Side-chain substitutions in a nanobody modelled against a Nitrososphaera response regulator

The target was a sequence from a Nitrososphaera response regulator with CheY-like receiver, AAA-type ATPase and DNA-binding domains, and it may represent just one of those domains. The binder was a nanobody of 124 residues.

Target sequence: MRILVAEDESNILLMYKIFLEGEGHDVITSRDGIECVEQYELWNQKNLPFDVVMMDYRMPKMDGRDAAKRILAIHPGQTIVMITAYSKELEGLFSGIEEIQVLQKPFELDSLLELLKSVYERKRSQPTSSLT

Starting nanobody sequence: QVQLQESGGGLVQAGGSLRLSCAASEHFSSNSTVGWFRQAPGKEREFVAAIRLSGGSTYYADSVKGRFTISRDNAKRTQYLQMSSLKPEDTAVYYCAAGGFGISVRSESNYDYWGQGTQVTVSS

Predicted complex (target, then binder):
Amino acid sequence: MRILVAEDESNILLMYKIFLEGEGHDVITSRDGIECVEQYELWNQKNLPFDVVMMDYRMPKMDGRDAAKRILAIHPGQTIVMITAYSKELEGLFSGIEEIQVLQKPFELDSLLELLKSVYERKRSQPTSSLT
Amino acid sequence: QVQLQESGGGLVQAGGSLRLSCAASEHFSSNSTVGWFRQAPGKEREFVAAIRLSGGSTYYADSVKGRFTISRDNAKRTQYLQMSSLKPEDTAVYYCAAGGFGISVRSESNYDYWGQGTQVTVSS
Repeated sequence: MRILVAEDESNILLMYKIFLEGEGHDVITSRDGIECVEQYELWNQKNLPFDVVMMDYRMPKMDGRDAAKRILAIHPGQTIVMITAYSKELEGLFSGIEEIQVLQKPFELDSLLELLKSVYERKRSQPTSSLT
Repeated sequence: QVQLQESGGGLVQAGGSLRLSCAASEHFSSNSTVGWFRQAPGKEREFVAAIRLSGGSTYYADSVKGRFTISRDNAKRTQYLQMSSLKPEDTAVYYCAAGGFGISVRSESNYDYWGQGTQVTVSS
């Protein structure tokens, strides 16, 4: 899958990139919410959309809440994985939005893989699969 | 491949209680959600209850709130539905569900794994 990852801590971001690329995904990285939205728009304009946008809830310049809102305004069907210590706040903000997936900290990398496998299988089983 | 197996269904009189169990054949993420759905004859399958494994937040359909309690034993990979004050309209096949990471826990599409169902019949 094509994955956009937003994480402000450089070592954590590199770990995600190496891990996800090792699992066979194409990864674009960003270090804050503004860069995340800019990368999302750039690659969407190139007709290379993301299957998943993965973001930390807390980031400098623009947090994951506001970045997710902007991305969903561009593409309401975008799958977004929100990484947070406080998933209860997100339930209030994104109630009823099926595209929002949650990984509550702390989590094992096996949980990320299981989530991504779930996303991949749902896309394959849709009438018009769009795994590109 | 996760396999889910329900047990504890049966015949009970109105006002009675039952406890349903659902065991998973494999471990799956503590970050996911598990739940229960039910389908009465001639009706669409409907949400009953869910619990998010991380943090333990619980969710209930309005029709069962205050009467049903969902719980989870992660070490045993088993979820439970304690049903009390049962009514004839609770008569249905009860399905356990698991493997959801979505914030919309009430949606069937959130869950990747399903049990085969256990019959609950509530007589008047």

The site centred on a target strand, Ile100 to Gln104, flanked by a helix and loop running from about Tyr86 to Glu98 and by a helix spanning Ser111 to Arg122. The nanobody met it with all three binding loops, CDR1, CDR2 and CDR3. Residues are numbered sequentially along each chain, not by an antibody scheme. Every structure here was computed, and every verdict on binding is a prediction drawn from a modelled interface, not a measurement. Each variant was built from and compared with the reference, the best design up to that point.

The first variant had phenylalanine in place of Ile103, tyrosine in place of Ser104 and lysine in place of Ser109, all in CDR3. Predicted binding was much weaker, and no reliable pose emerged. In the reference, Ile103 lay against the target's Leu90, Glu91, Ile100 and Val102, while Ser104 hydrogen-bonded to the backbone of target Ile97 and Ser109 to target Glu98. All three side chains had grown, so the cause could not be singled out.

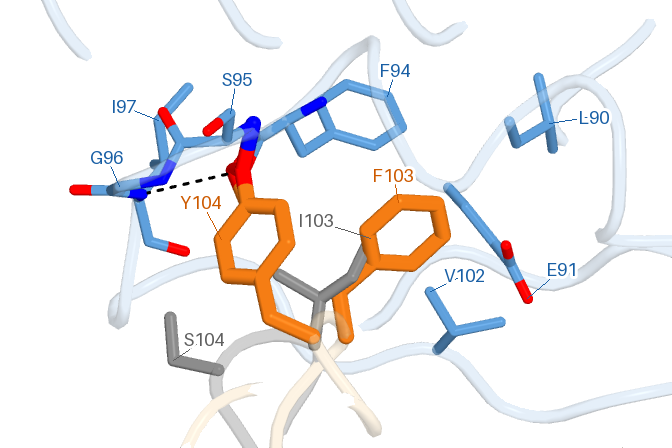
Phenylalanine 103 and tyrosine 104 near target Leu90, Phe94 and Ile97, with old side chains in gray, new ones in orange and target residues in blue. Here and below, any dashes link polar atoms that lie close in one sampled model; only those that persist from model to model count as bonds in the text.

With asparagine in place of Tyr59, tyrosine in place of Ser104 and lysine in place of Asp112, the next variant came out far behind in the prediction. Tyr59, in CDR2, had rested on and hydrogen-bonded to the target's Glu91, and Asp112, in CDR3, had bonded to the target's Ser118. The model could not place the variant with confidence, leaving the fate of these contacts unknown.

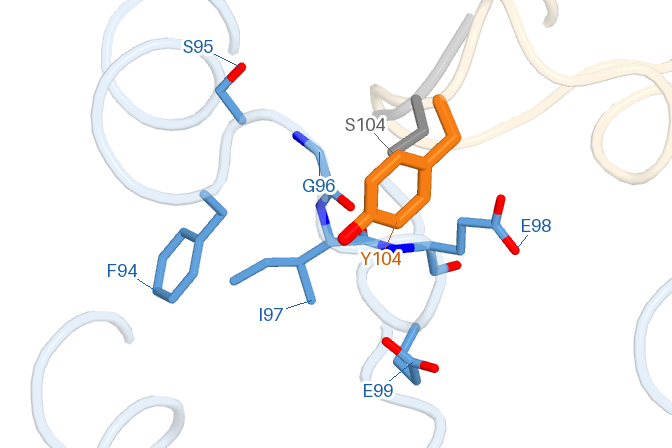
Tyrosine in place of Ser104, overlaid on the reference pose beside target Phe94 to Glu99.

Asparagine in place of Tyr59, phenylalanine in place of Ile103 and tyrosine in place of Ser104 were together predicted to be severely damaging, again without a dependable pose. Tyrosine 104 was the substitution common to all the variants so far. Serine can approach a backbone closely to form a hydrogen bond, and an aromatic ring may not have fitted in the same space.

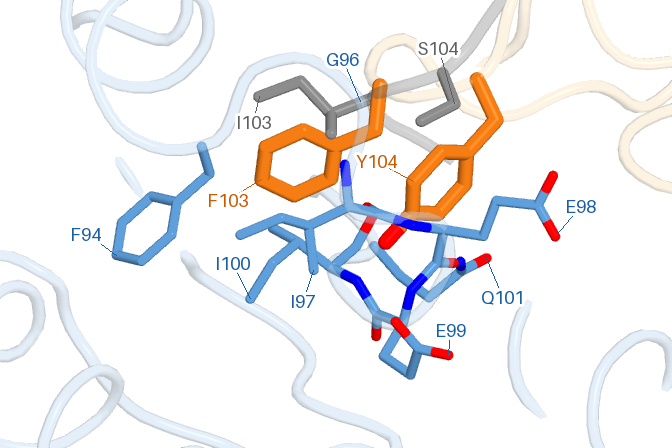
Phenylalanine 103 and tyrosine 104, superimposed on the reference pose near target Phe94, Ile97 and Ile100.

Another CDR3 variant carried proline in place of Ile103 and aspartate in place of both Ser104 and Ser107. The modelled interaction became far weaker, and its geometry was unresolved. Ile103 had paired backbone to backbone with target Ile100, and proline lacks the amide hydrogen that such pairing can require. Ser107 had bonded to target Glu98, whose negative charge could have repelled the new aspartates.

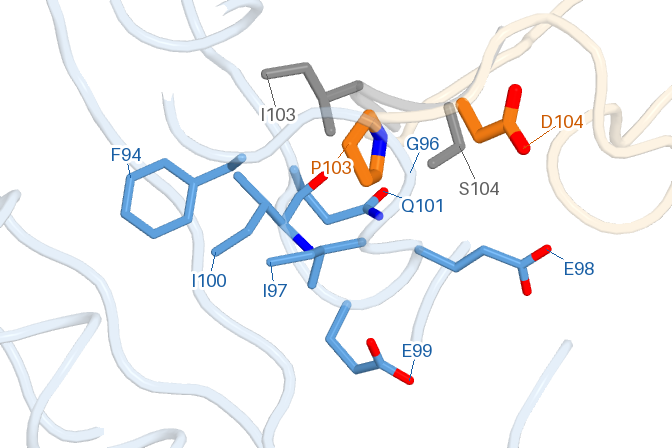
Proline 103 and aspartate 104, overlaid on the reference pose near target Ile97, Glu98 and Ile100.

Lysine in place of Asp112, on its own, was predicted to be tolerated, and the reference stayed as it was. The hydrogen bond to target Ser118 gave way to a salt bridge with target Glu121, while the nanobody's Arg52 lost its salt bridge to Glu91. These changes may have roughly cancelled. A helix face displaying both Glu121 and Arg122 offers a partner for either charge.

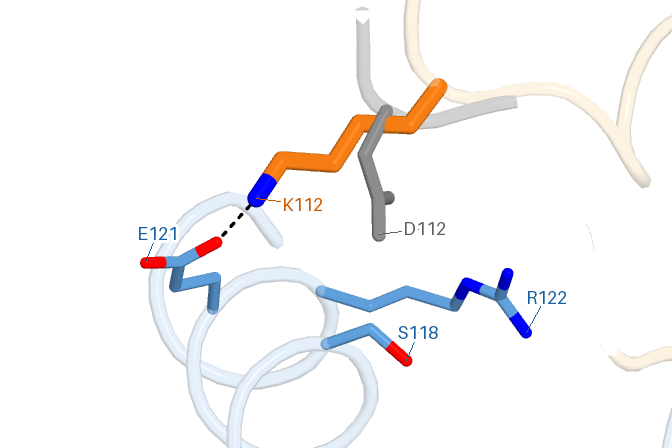
Lysine in place of Asp112, with target Ser118, Glu121 and Arg122.

Glycine in place of Asn31, lysine in place of Arg52 and arginine in place of Ser104 were predicted to destabilize the complex greatly, and no trustworthy pose was found. Asn31, in CDR1, had touched target Leu103 and bonded to the backbone of target Gln104, using a side chain that glycine lacks. Lysine kept the charge with which Arg52 had bound Glu91, but with less reach, and position 104 again became bulky.

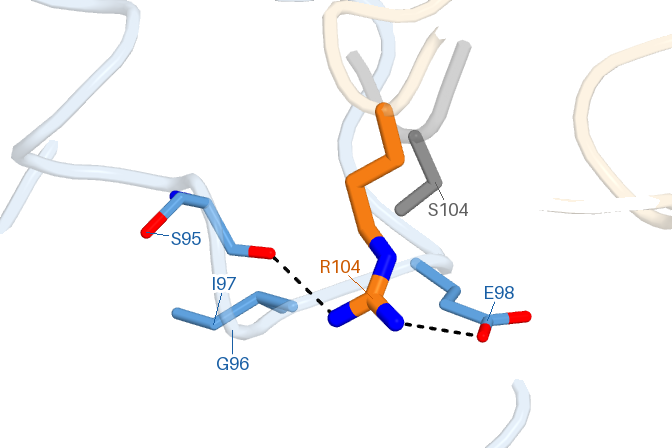
Arginine in place of Ser104, beside target Ser95 to Glu98.

The next variant had valine in place of Gly99, tyrosine in place of Phe101 and valine in place of Ser104. It fell far behind in the prediction and could not be positioned reliably. In the reference, Gly99 only grazed target Ser118, whereas Phe101 paired its backbone with target Val102 and lay against Leu103, Glu114 and Leu115. The branched valines may have crowded CDR3, and valine 104 had no hydroxyl to offer the target's backbone.

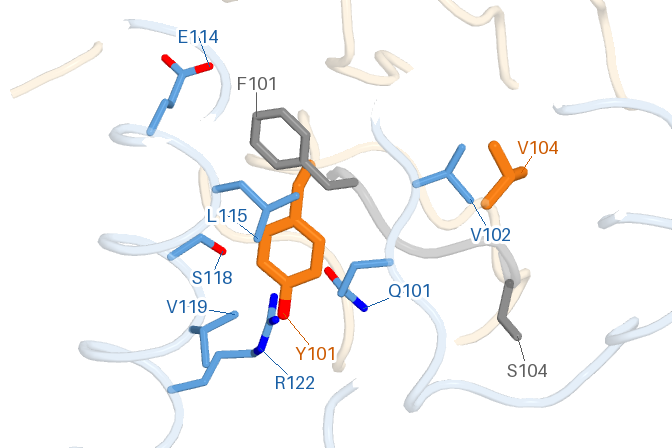
Tyrosine 101 and valine 104, laid onto the reference pose, with target Val102, Glu114, Leu115 and Ser118.

Arginine in place of Ser54, aspartate in place of Gly102 and leucine in place of Ser109 gave much weaker predicted binding and no credible pose. Ser54, in CDR2, had brushed target Gln104, and Gly102 had lightly touched target Ile100 and Gln101. Both small residues may have left little room for larger ones, while leucine could not reproduce the side-chain bond from Ser109 to Glu98.

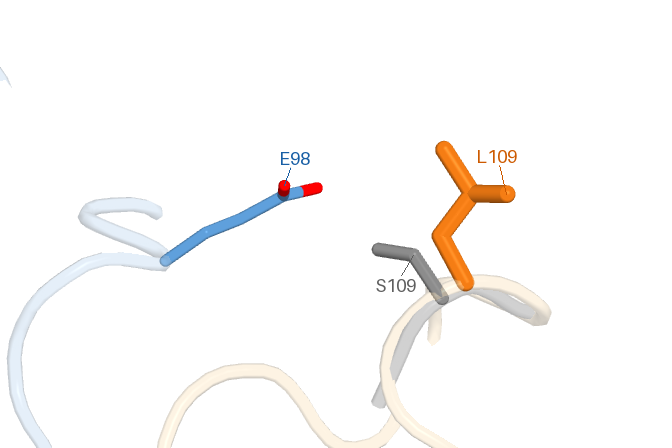
Leucine in place of Ser109, overlaid on the reference pose with target Glu98.

With leucine in place of both Ser29 and Ser54 and alanine in place of Gly102, the modelled interaction weakened sharply and its arrangement was uncertain. Ser29, in CDR1, had sat against target Ser111 and hydrogen-bonded to it and, through its backbone, to Glu114. A leucine would bring nonpolar bulk to this polar spot, although either of the other substitutions could also have been responsible.

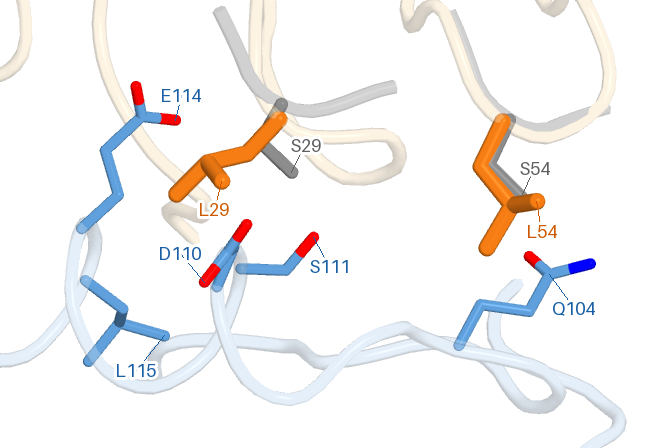
Leucines 29 and 54, superimposed on the reference pose with target Gln104, Ser111 and Glu114.

The next variant combined asparagine in place of Tyr59, phenylalanine in place of Ile103 and lysine in place of Ser109. Predicted binding was stronger, and this became the reference. Phe103 gave up the backbone pairing with target Ile100 but still lay against Leu90, Ile100 and Val102, and it now reached Tyr86 and Phe94. A large ring plausibly suited this hydrophobic, partly aromatic patch. Asn59 preserved a hydrogen bond to Glu91, and Lys109 exchanged the bond to Glu98 for one from its backbone to target Arg122. Elsewhere in the nanobody, Arg52 left Glu91 to rest on Tyr86 and bond to Gln104, Asn31 gained contact with Ser111, and Phe101 lost contact with Leu103.

No single substitution could take the credit. Each had, however, appeared earlier alongside tyrosine 104, which strengthened the inference that the tyrosine had undermined those variants.

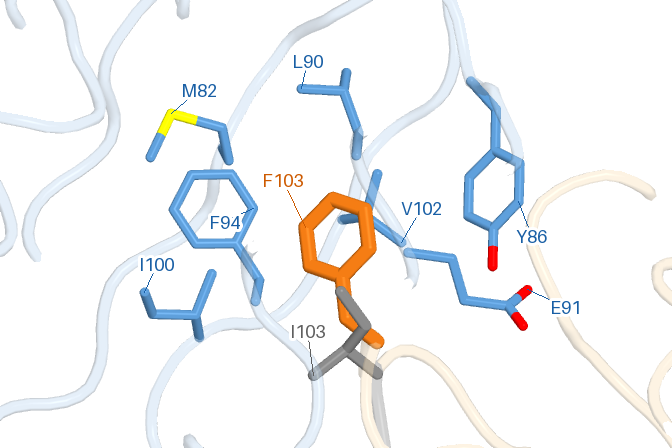
Phenylalanine in place of Ile103, among target Tyr86, Leu90, Phe94, Ile100 and Val102.

Isoleucine in place of Phe28, in CDR1, was predicted to stabilize the complex greatly and was carried forward into a new reference. Phe28 had only skimmed target Glu114, and Ile28 made no persistent contact, so direct interactions did not explain the gain. The neighbouring Ser29 moved off target Ser111 and gained a hydrogen bond to Glu114, while the backbone of Ser54 gained one to Gln104. The smaller side chain may have let the loops settle differently.

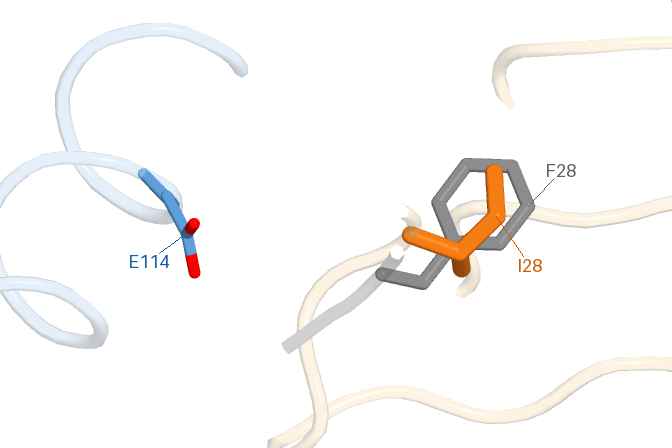
Isoleucine in place of Phe28, shown with target Glu114.

Glutamate in place of Asp112 was predicted to be strongly damaging. In this reference, Asp112 formed a salt bridge with target Arg122 as well as its hydrogen bond to Ser118, whereas glutamate kept only a faint contact with Ser118. The bonds from Ser29 to Glu114 and from the Ser54 backbone to Gln104 also disappeared, as did the packing of Arg52 on Gln104. With the charge unchanged, the extra methylene probably misplaced the carboxylate. Lysine, tolerated in the starting design, had found another partner in Glu121, but glutamate found none.

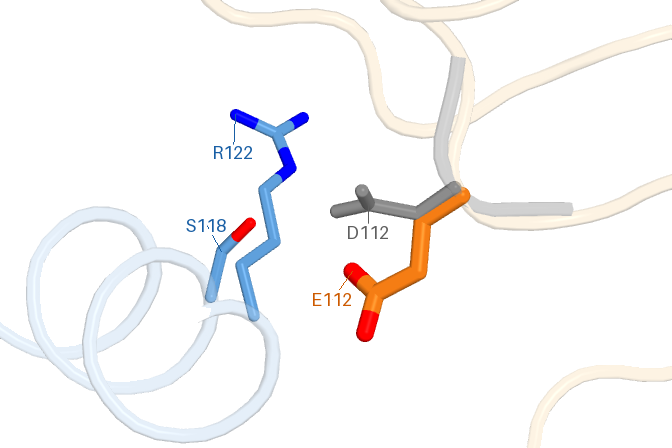
Glutamate in place of Asp112, beside target Ser118 and Arg122.

A variant with tyrosine in place of Phe101 and leucine in place of both Phe103 and Asp112 came out behind in the prediction. Tyr101 kept the backbone pairing with target Val102 and added a hydrogen bond to Glu114. Leu103 of the nanobody regained the pairing with Ile100 but did not reach Tyr86. Leu112 lay against target Lys117, Ser118 and Glu121, without the polar bonds of aspartate. The whole pose shifted, with Ser29 returning from Glu114 to Ser111 and Asn31 moving from Gln104 towards Pro106 and Phe107. The new contacts apparently did not repay those lost, though no one substitution could be blamed.

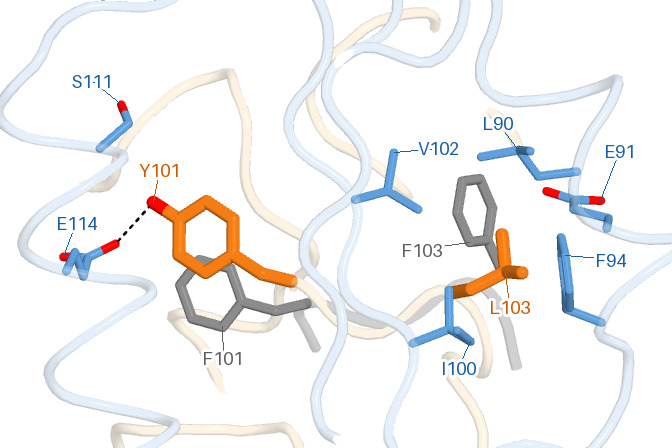
Leucine 103 and tyrosine 101, with target Leu90, Phe94, Val102 and Glu114.

Glycine in place of Ser57, in CDR2, left predicted binding about the same, and the reference was retained. Serine had rested against target Tyr86, and glycine made no lasting contact, which suggested that this small patch of packing contributed little.

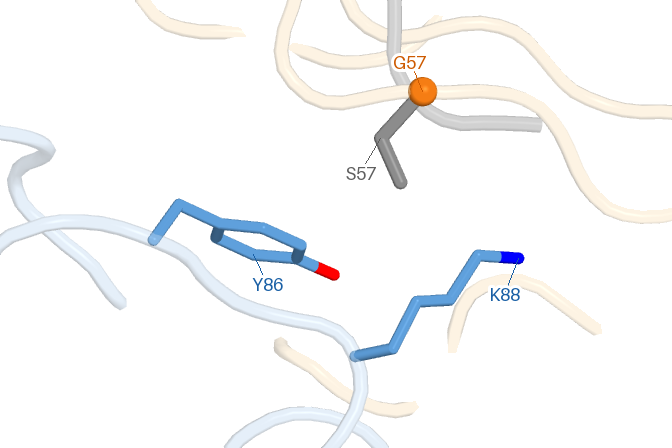
Glycine in place of Ser57, near target Tyr86 and Lys88.

Lysine in place of Ser29 made the modelled interaction far weaker and left no convincing pose. Ser29 had both touched and hydrogen-bonded to target Glu114. A positive charge might seem a good match for that glutamate, but the result, like the earlier one involving leucine, suggested that only a short side chain fitted there.

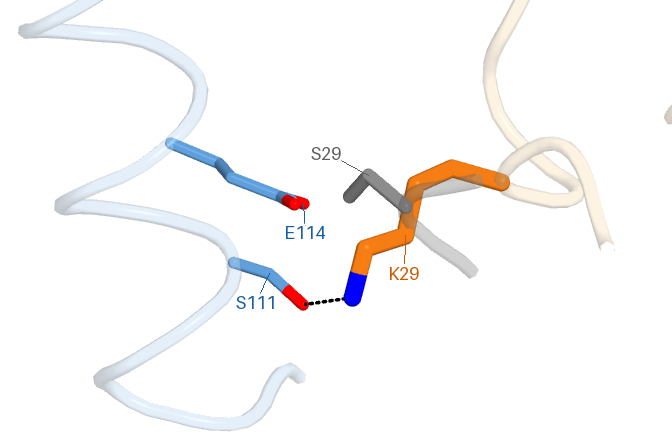
Lysine in place of Ser29, with target Ser111 and Glu114.

Aspartate in place of Gly102, this time alone, was predicted to destabilize the complex severely, and the pose was again undetermined. Gly102 lay between the nanobody's two phenylalanines, in light contact with target Ile100, Gln101 and Val102. It probably allowed a close approach to the strand, or a backbone shape that other residues disfavor. Either reading also fitted the earlier variants with aspartate or alanine here.

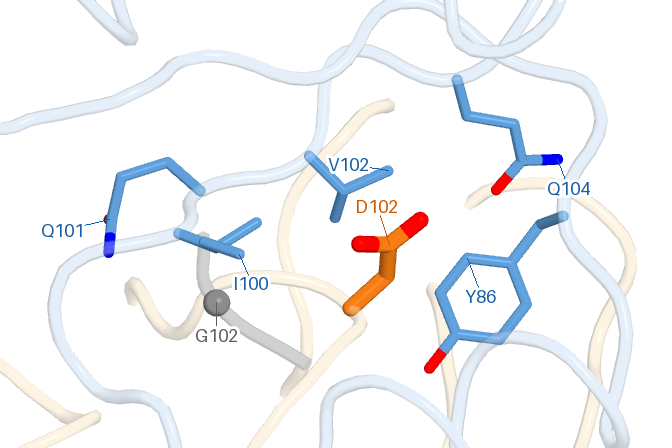
Aspartate in place of Gly102, overlaid on the reference pose near target Tyr86 and Ile100 to Val102.

With threonine in place of Ser107, predicted binding was much weaker. Serine had hydrogen-bonded to target Glu98, whereas threonine made only marginal contact with it. The added methyl group may have turned the hydroxyl away, although that local loss did not clearly account for so large an effect.

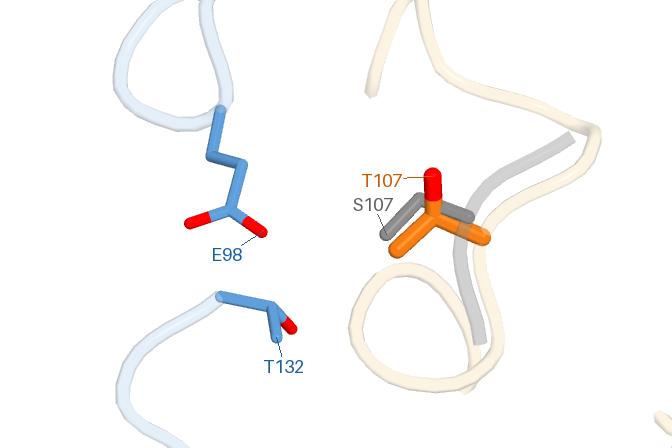
Threonine in place of Ser107, with target Glu98 and Thr132.

The best design overall therefore carried isoleucine in place of Phe28, asparagine in place of Tyr59, phenylalanine in place of Ile103 and lysine in place of Ser109. It came out far ahead of the starting nanobody in the prediction, with a confidently modelled interface.

Final nanobody sequence: QVQLQESGGGLVQAGGSLRLSCAASEHISSNSTVGWFRQAPGKEREFVAAIRLSGGSTNYADSVKGRFTISRDNAKRTQYLQMSSLKPEDTAVYYCAAGGFGFSVRSEKNYDYWGQGTQVTVSS

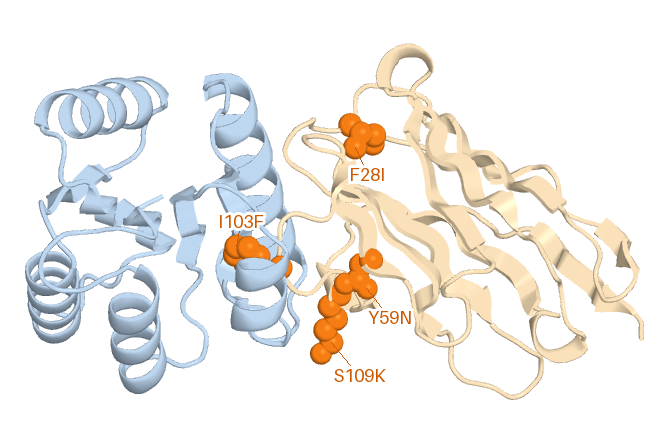
The final complex, with the target in pale blue, the nanobody in pale orange and the side chains that differ from the start as orange spheres.

The predictions favored a binder whose CDR3 lay along the target's strand, with Gly102 between two hydrophobic rings. Phe101 paired with the backbone of target Val102 and covered Glu114, Leu115 and Ser118, while Phe103 occupied the patch formed by Tyr86, Leu90, Phe94, Ile100 and Val102. Around this core they favored short polar side chains on the binder: Ser29 against Glu114, Ser104 against the backbone of the loop at Gly96, Ser107 against Glu98, and Asp112 against Ser118 and Arg122. The binder's Asn31, Arg52 and Ser54 converged on target Gln104, and Asn59 bonded to Glu91, though none of these was tested alone. Isoleucine was preferred to phenylalanine at position 28, and the side chain at 57 appeared dispensable.

The predictions argued against added bulk at binder positions 29 and 102 and, on evidence from combined substitutions only, against replacing Ser104. They also disfavored threonine at 107 and glutamate at 112, where even conservative substitutions lost the modelled polar bonds.